# Editing a minibinder against a DUF309 protein

The surface covered by the binder was a stretch of helices and connecting loops on a DUF309 domain-containing protein from Rhodobacterales, with a mix of charged, aromatic and aliphatic side chains. Every complex described here was a prediction, and every effect on binding was inferred from those models without any measurement.

Target sequence: MKRPENIPLPPHAYVPGRNARHEESLFEAFHASVQPWMSFAELEETLAWRAGWVFVQHGYFWEAHEVLEPVWMTLEDGPKRQFVQGVIQAANAALKLKMNRPNAVRRLCDIADGHLDACGEVDAIMALPLSEVRRFVEETRGEANLIGGYYAL

Starting binder, 64 residues: QKDDEDEEIIDYFERKRRYIWRMMKRLKRHDKNPEEILKFLRIVIRYLSELFMLYIFGDDDDDQ

Predicted complex (target, then binder):
Amino acid sequence: MKRPENIPLPPHAYVPGRNARHEESLFEAFHASVQPWMSFAELEETLAWRAGWVFVQHGYFWEAHEVLEPVWMTLEDGPKRQFVQGVIQAANAALKLKMNRPNAVRRLCDIADGHLDACGEVDAIMALPLSEVRRFVEETRGEANLIGGYYAL
Amino acid sequence: QKDDEDEEIIDYFERKRRYIWRMMKRLKRHDKNPEEILKFLRIVIRYLSELFMLYIFGDDDDDQ
Repeated sequence: MKRPENIPLPPHAYVPGRNARHEESLFEAFHASVQPWMSFAELEETLAWRAGWVFVQHGYFWEAHEVLEPVWMTLEDGPKRQFVQGVIQAANAALKLKMNRPNAVRRLCDIADGHLDACGEVDAIMALPLSEVRRFVEETRGEANLIGGYYAL
Repeated sequence: QKDDEDEEIIDYFERKRRYIWRMMKRLKRHDKNPEEILKFLRIVIRYLSELFMLYIFGDDDDDQ
């Protein structure tokens, strides 16, 4: 039962400076799915968590950041929190790539890798494989390097 | 352009402030013991610190 289509996608992918900001109400259901007293097991089942990587996969990078932040805020210090920070920074890096900011992309990819490294030797956290996130970070970094290499000014 | 970026940053921070305030109100209604309240306060302080670091180090000015 891996049906991600039950996750409502935003009407567009917001890119600062390029198109319209979303109304705050767009994120209300995602934010409300997280309560400050939730355990790790409860957080794993939230709409906010389930939406985060789906949004990344569909190119909704700003929105992934928005829905993942309550999960990140609520998690206790440890590998699980490091992982969610890593996913958030991977999304931020991809957003900066769409904004044509390759130096920021590279820095954010390095930060994301650091968070992923801090997860220890695990295959997956909250049903998301670390290798999938690492691949995304490497692809994002690679695109920034290609842009930066051509414009080495 | 830069007005949009400044307005976005201000709006982003205001939305986070409102979200944190709503969470604090939910905690008050949930009748948490003092240890849970202190844990939540530490989480909020950590979160705000990390948000500011995201803005500082994720800044898009480095491309010039």

Each mutant was made from the best design so far, called the parent, and compared with it.

## 1. Tyrosine 55 to asparagine

The opening edit changed binder loop residue tyrosine 55 to asparagine. The starting design had no reliable pose, so the tyrosine's contacts were unknown. The mutant came out far ahead in the prediction and became the parent. Asn55 made no consistent target contact, so the benefit may have come from shedding an awkward ring or from asparagine's suitability for loops.

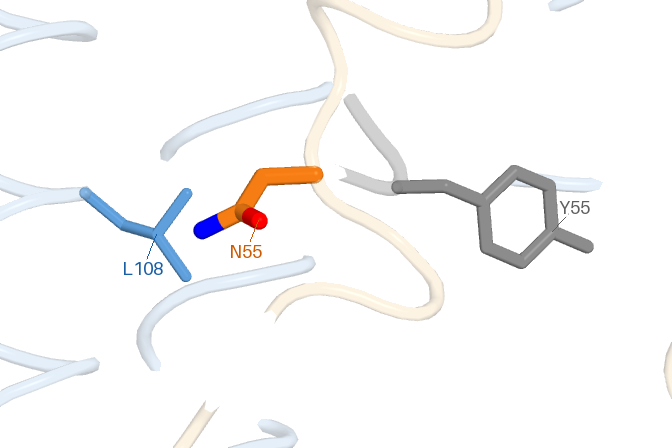
Tyrosine 55 to asparagine near target Leu108, with the old side chain gray, the new one orange and the target blue. The close-ups each come from a single predicted structure, whose polar contacts are dashed; the text follows the consensus of the predictions, so the two can differ.

## 2. Methionine 23 to leucine

In the binder's first helix, Met23 rested on target Pro36 and Met73. Changing it to leucine left the ranking about the same, and the parent stayed. Leu23 touched only Met73, suggesting that the Pro36 contact was dispensable at this position.

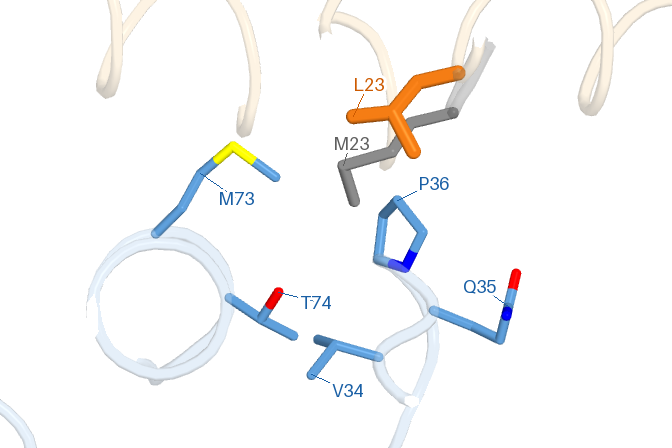
Methionine 23 to leucine beside target Gln35, Pro36 and Met73.

## 3. Arginine 46 to phenylalanine

Arg46, in the binder's second helix, hydrogen-bonded to the target backbone at Met73 and Leu75 and formed a salt bridge with Asp77, while lying against the like-charged Arg81. With phenylalanine there, the modelled interface deteriorated sharply. The ring only grazed target Trp72. Lacking charge and hydrogen-bond donors, it probably could not hold this polar loop.

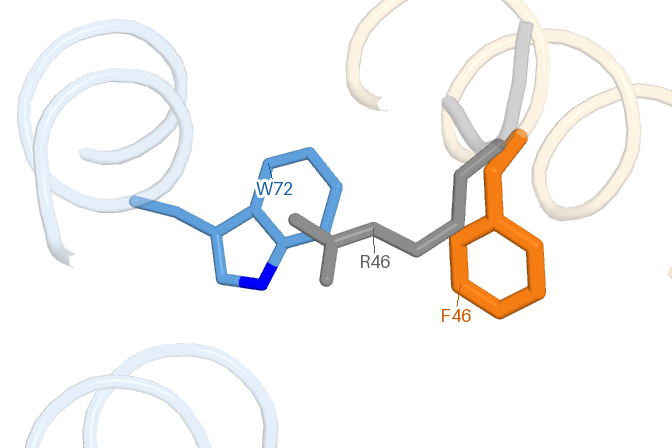
Arginine 46 to phenylalanine near target Trp72, with the old binder overlaid on the new pose.

## 4. Tyrosine 19 to aspartate

Tyr19, in the binder's first helix, lay against target His31 and Pro70. The aspartate mutant ranked far worse and had no reliable pose. A short, charged side chain was presumably a poor substitute for a broad ring on this largely nonpolar patch.

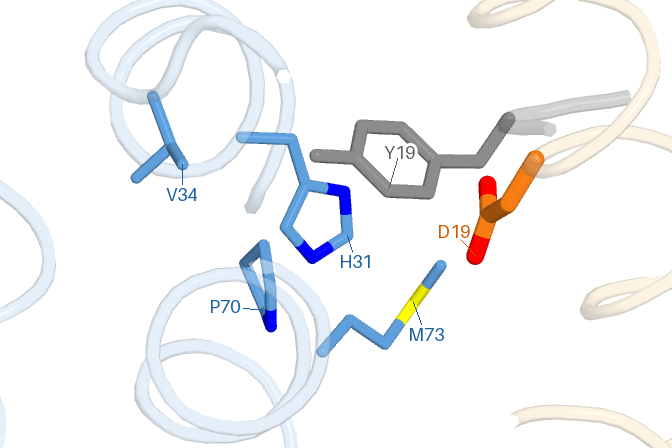
Tyrosine 19 to aspartate among target His31, Val34, Pro70 and Met73.

## 5. Tyrosine 12 to arginine

Binder Tyr12, also in the first helix, leaned on target Trp62 and hydrogen-bonded to Glu69. The change to arginine was predicted to boost binding and was carried forward. Arg12 lay along target Trp62 and His65, hydrogen-bonded to the Trp62 backbone and formed a salt bridge with Glu66. Its flat, positive tip likely suited a site where aromatic rings bordered acids.

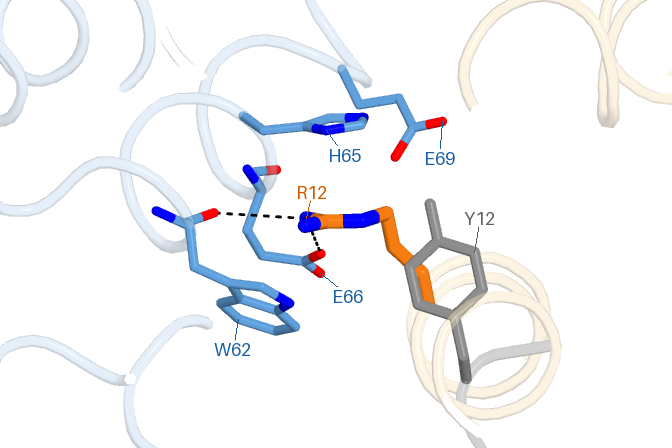
Tyrosine 12 to arginine beside target Trp62, His65, Glu66 and Glu69.

## 6. Glycine 58 to alanine

Binder loop residue Gly58 just brushed target Ala104 and Leu108. Alanine there was computed to be strongly unfavorable. It still grazed Leu108, but binder Asp60 lost its salt bridge to target Arg107, and binder Arg22 lost one to target Glu28. The loop may have needed a backbone shape that glycine adopts more easily.

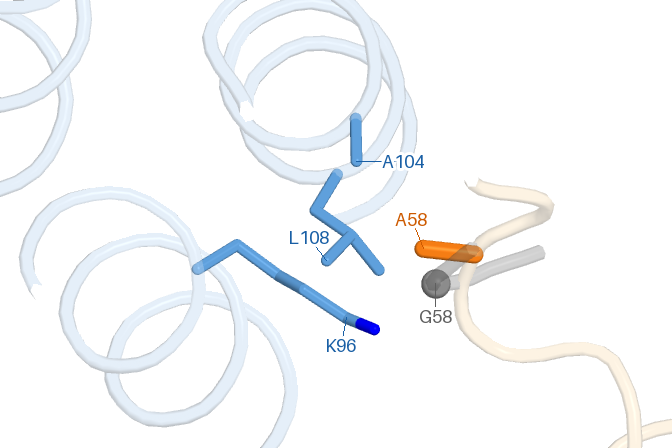
Glycine 58 to alanine near target Lys96, Ala104 and Leu108.

## 7. Tyrosine 19 to leucine

In this parent, binder Tyr19 covered target His31, Pro70 and Met73 and hydrogen-bonded to the Val34 backbone. The leucine mutant came out behind in the prediction. Leu19 kept the packing and added target Glu69, but could not make the hydrogen bond. Together with the larger setback from aspartate, this suggested that both nonpolar bulk and the hydroxyl mattered.

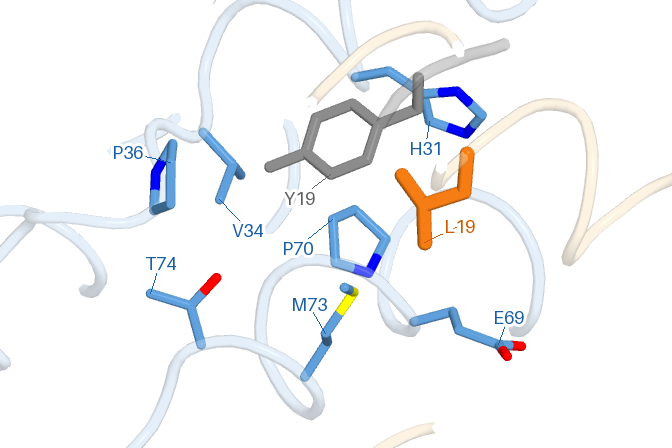
Tyrosine 19 to leucine among target His31, Val34, Glu69, Pro70 and Met73.

## 8. Glutamate 8 to lysine and tyrosine 47 to histidine

Binder Glu8, in the first helix, touched target Tyr14 and Pro16, with a hydrogen bond to Tyr14 and a salt bridge to Arg21. Binder Tyr47, in the second, sat on target Glu69, Trp72 and Met73 and hydrogen-bonded to Glu69. With lysine and histidine in their respective places, the mutant ranked far worse and could not be placed confidently. Either the charge reversal or the smaller ring could have been responsible.

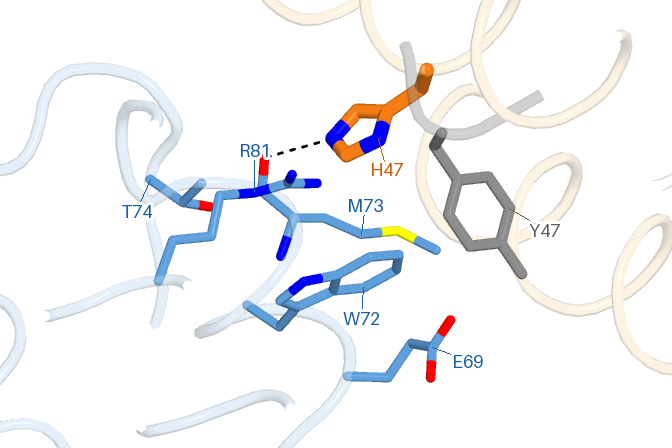
Tyrosine 47 to histidine near target Glu69, Trp72 and Met73.

## 9. Isoleucine 43 to arginine

From the binder's second helix, Ile43 pressed against target Pro36 and Met73. Arginine was predicted to diminish binding greatly. It reached instead to target Thr74 and Glu76, hydrogen-bonding to the Thr74 backbone, while binder Arg12 lost its salt bridge. The new polar contact apparently did not repay the lost hydrophobic packing.

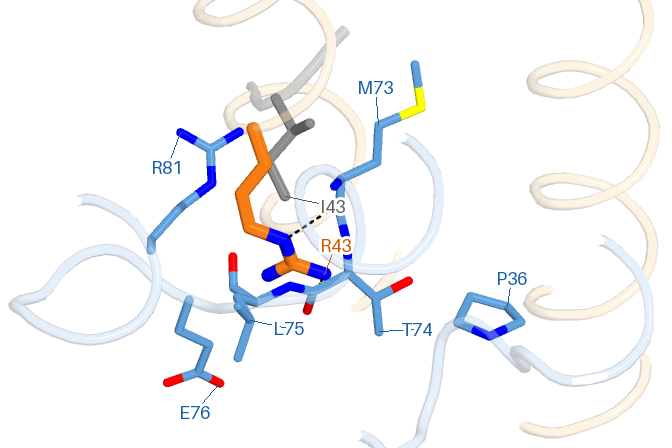
Isoleucine 43 to arginine near target Pro36, Met73, Thr74 and Glu76, with the old binder overlaid on the new pose.

## 10. Lysine 16 to serine and tyrosine 19 to leucine

Binder Lys16, in the first helix, formed salt bridges with target Glu66 and Glu69 and touched Met73. Its change to serine was paired with leucine in place of Tyr19, which bound the target's Val34 backbone and nearby nonpolar patch. The modelled interface deteriorated badly. Ser16 only hydrogen-bonded to Glu69, and Leu19 again packed without a hydrogen bond. The drop exceeded that from leucine alone, so losing the lysine probably added to the cost in this setting.

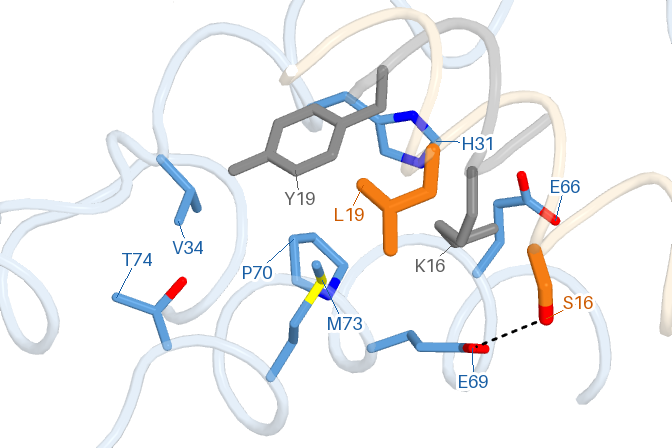
Lysine 16 to serine and tyrosine 19 to leucine near target His31, Glu66, Glu69 and Met73.

## 11. Aspartate 60 to tyrosine

In the binder's acidic tail, Asp60 formed a salt bridge with target Arg107. The tyrosine mutant fell far behind in the prediction, with no dependable pose. Removing the charge pair may have loosened this end of the binder.

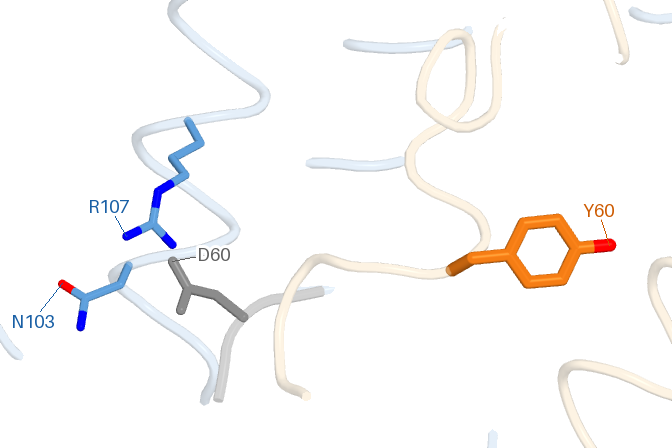
Aspartate 60 to tyrosine near target Asn103 and Arg107, with the mutant overlaid on the parent's pose.

## 12. Phenylalanine 40 to asparagine

Phe40, in the binder's second helix, rested on target Pro36. Asparagine was computed to be very unfavorable, and the pose became uncertain. Aromatic rings pack well against proline, and a small amide likely offered too little surface for either the target or the binder's own core.

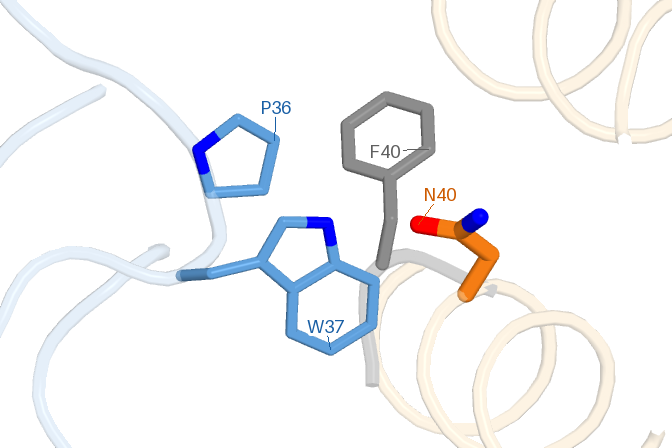
Phenylalanine 40 to asparagine beside target Pro36 and Trp37.

## 13. Glutamate 5 to tyrosine and tyrosine 47 to aspartate

Binder Glu5, early in the first helix, only skimmed target Arg101, whereas binder Tyr47 engaged target Glu69, Trp72 and Met73. Changing them to tyrosine and aspartate, respectively, gave a mutant that ranked far worse and lacked a reliable pose. Aspartate near Glu69 could have been repelled, although neither edit was tested alone.

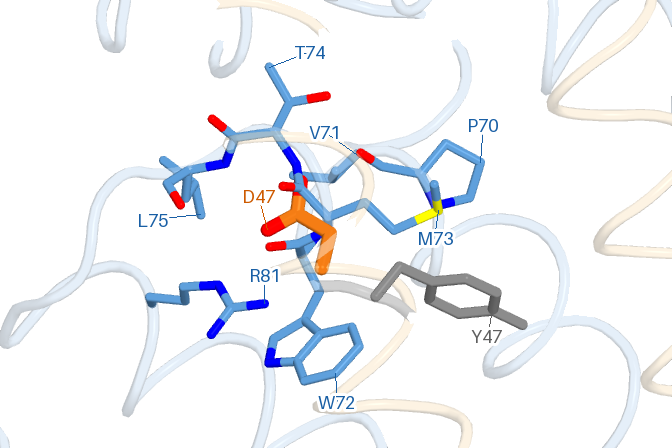
Tyrosine 47 to aspartate near target Trp72, Met73 and Arg81, with the mutant overlaid on the parent's pose.

## 14. Lysine 16 to serine and leucine 54 to glutamate

Binder Lys16 paired with target Glu66 and Glu69, and binder loop residue Leu54 lay on target Glu69, Trp72, Gln85 and Ile88. With serine at 16 and glutamate at 54, the modelled interface improved, and both edits were carried forward.

The pose shifted. Ser16 hydrogen-bonded to target Glu69 and touched Met73, while Glu54 had no lasting contact. Binder Asp4 gained salt bridges to target Lys96 and Arg101, and binder Glu8 left target Tyr14 and Pro16. The gain plausibly came from this reseating, but it could not be assigned to either edit.

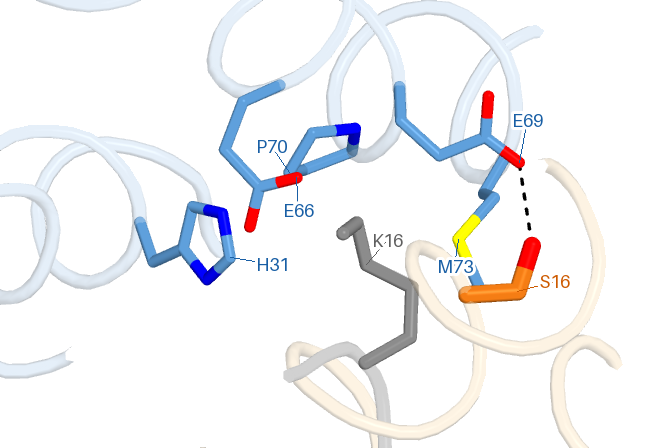
Lysine 16 to serine near target Glu66, Glu69 and Met73.

## 15. Isoleucine 43 to arginine and valine 44 to asparagine

Binder Ile43 now touched target Pro36, Met73 and Thr74, while its neighbor Val44 had no consistent contact. Arginine at 43 with asparagine at 44 came out about level in the prediction, so the parent stayed. In a different pose, Arg43 hydrogen-bonded to the target backbone at Met73 and Leu75, and Asn44 touched Met73 and bonded to its backbone. These bonds may have offset the lost packing.

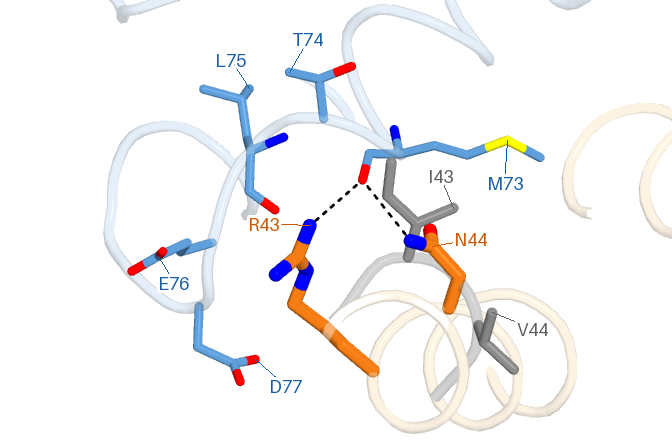
Isoleucine 43 to arginine and valine 44 to asparagine along target Met73 to Asp77, with the old binder overlaid on the new pose.

## 16. Glycine 58 to alanine

Binder Gly58 no longer touched the target steadily. Changing it to alanine in this parent was predicted to diminish binding severely. Ala58 made no steady contact either, yet binder Glu8 lost its salt bridge to target Lys96. Local contacts did not explain the result, which again hinted at the loop's shape.

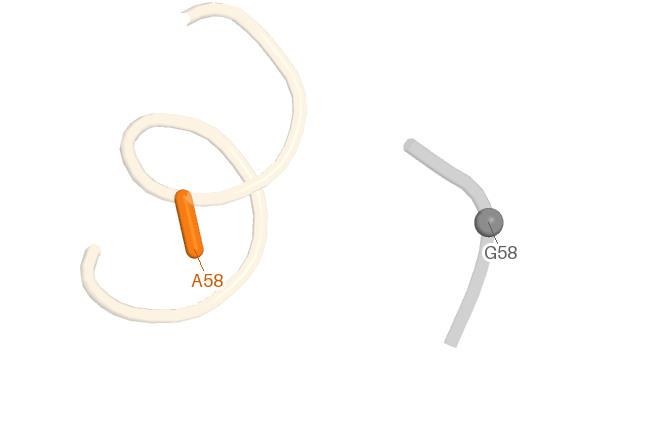
Glycine 58 to alanine, with the old binder overlaid on the new pose and no target residue close enough to draw.

## 17. Methionine 23 to glutamine

Binder Met23 now lay against target Gln35 and Pro36. Glutamine made no appreciable difference to the ranking and was not kept. It retained the Pro36 contact, and the position appeared to accept polar and nonpolar side chains of similar size.

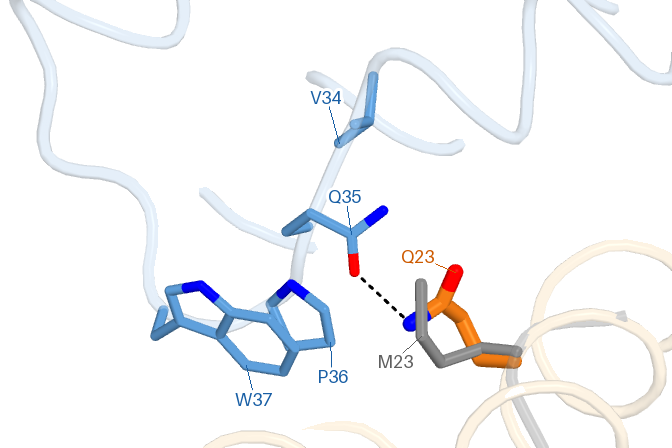
Methionine 23 to glutamine beside target Gln35, Pro36 and Trp37.

## 18. Isoleucine 43 to arginine

Binder Ile43, on target Pro36, Met73 and Thr74, was changed to arginine with Val44 left in place. The mutant ranked far worse. The pose shifted, Arg43 made only a hydrogen bond to the Thr74 backbone, and binder Asp4 and Glu8 lost their salt bridges to target Lys96. By comparison, Asn44 seemed to have compensated for the arginine in mutant 15.

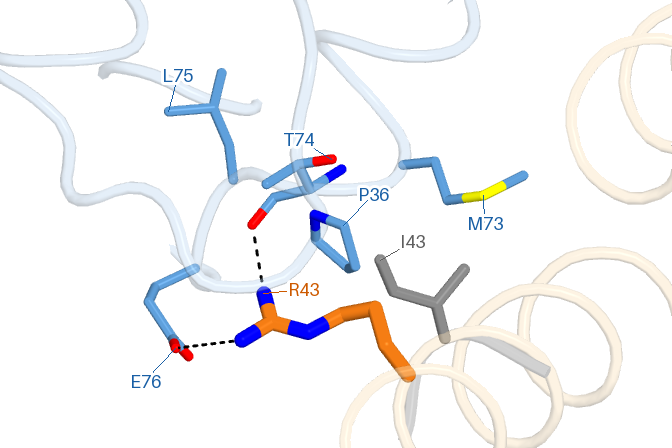
Isoleucine 43 to arginine near target Pro36, Met73, Thr74 and Glu76.

## What the target wanted

The best design was mutant 14, which carried tyrosine 12 to arginine, lysine 16 to serine, leucine 54 to glutamate and tyrosine 55 to asparagine. It ranked far better than the start and had a confidently predicted interface.

Final binder: QKDDEDEEIIDRFERSRRYIWRMMKRLKRHDKNPEEILKFLRIVIRYLSELFMENIFGDDDDDQ

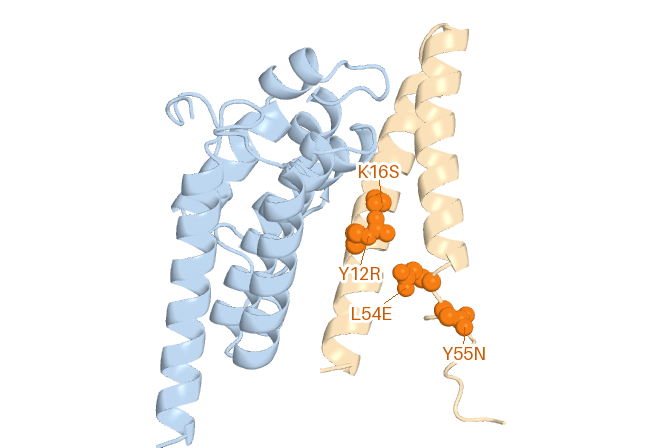
The final complex, with the target pale blue, the binder pale orange and the side chains that differ from the start as orange spheres.

The predictions favored a hydrophobic center over target Pro36, Pro70 and Met73. Binder position 19 did best with tyrosine, which both packed and hydrogen-bonded to the target backbone. Position 40 preferred its aromatic ring, and position 43 its branched aliphatic side chain.

Complementary charges surrounded that center. Binder Arg46 held the target loop at Leu75 and Asp77, and binder Arg15 and Arg18, neither tested by an edit, paired with target Glu66. Arginine was also favored at binder position 12, although it ended up against target Trp72. Binder Asp4, Glu5 and Glu8 met the basic patch of target Lys96, Arg101 and Arg107. Position 23 was tolerant, and serine at 16 came out ahead only alongside glutamate at 54.

The predictions argued against small polar residues at binder positions 19 and 40, a lone arginine at 43, phenylalanine at 46 and a return to tyrosine at 55. Replacing Tyr47 or Asp60 also looked risky, though both were tested only in the earlier pose, and Tyr47 only in double edits. Glycine remained the favored choice at 58, even where it made no steady contact with the target.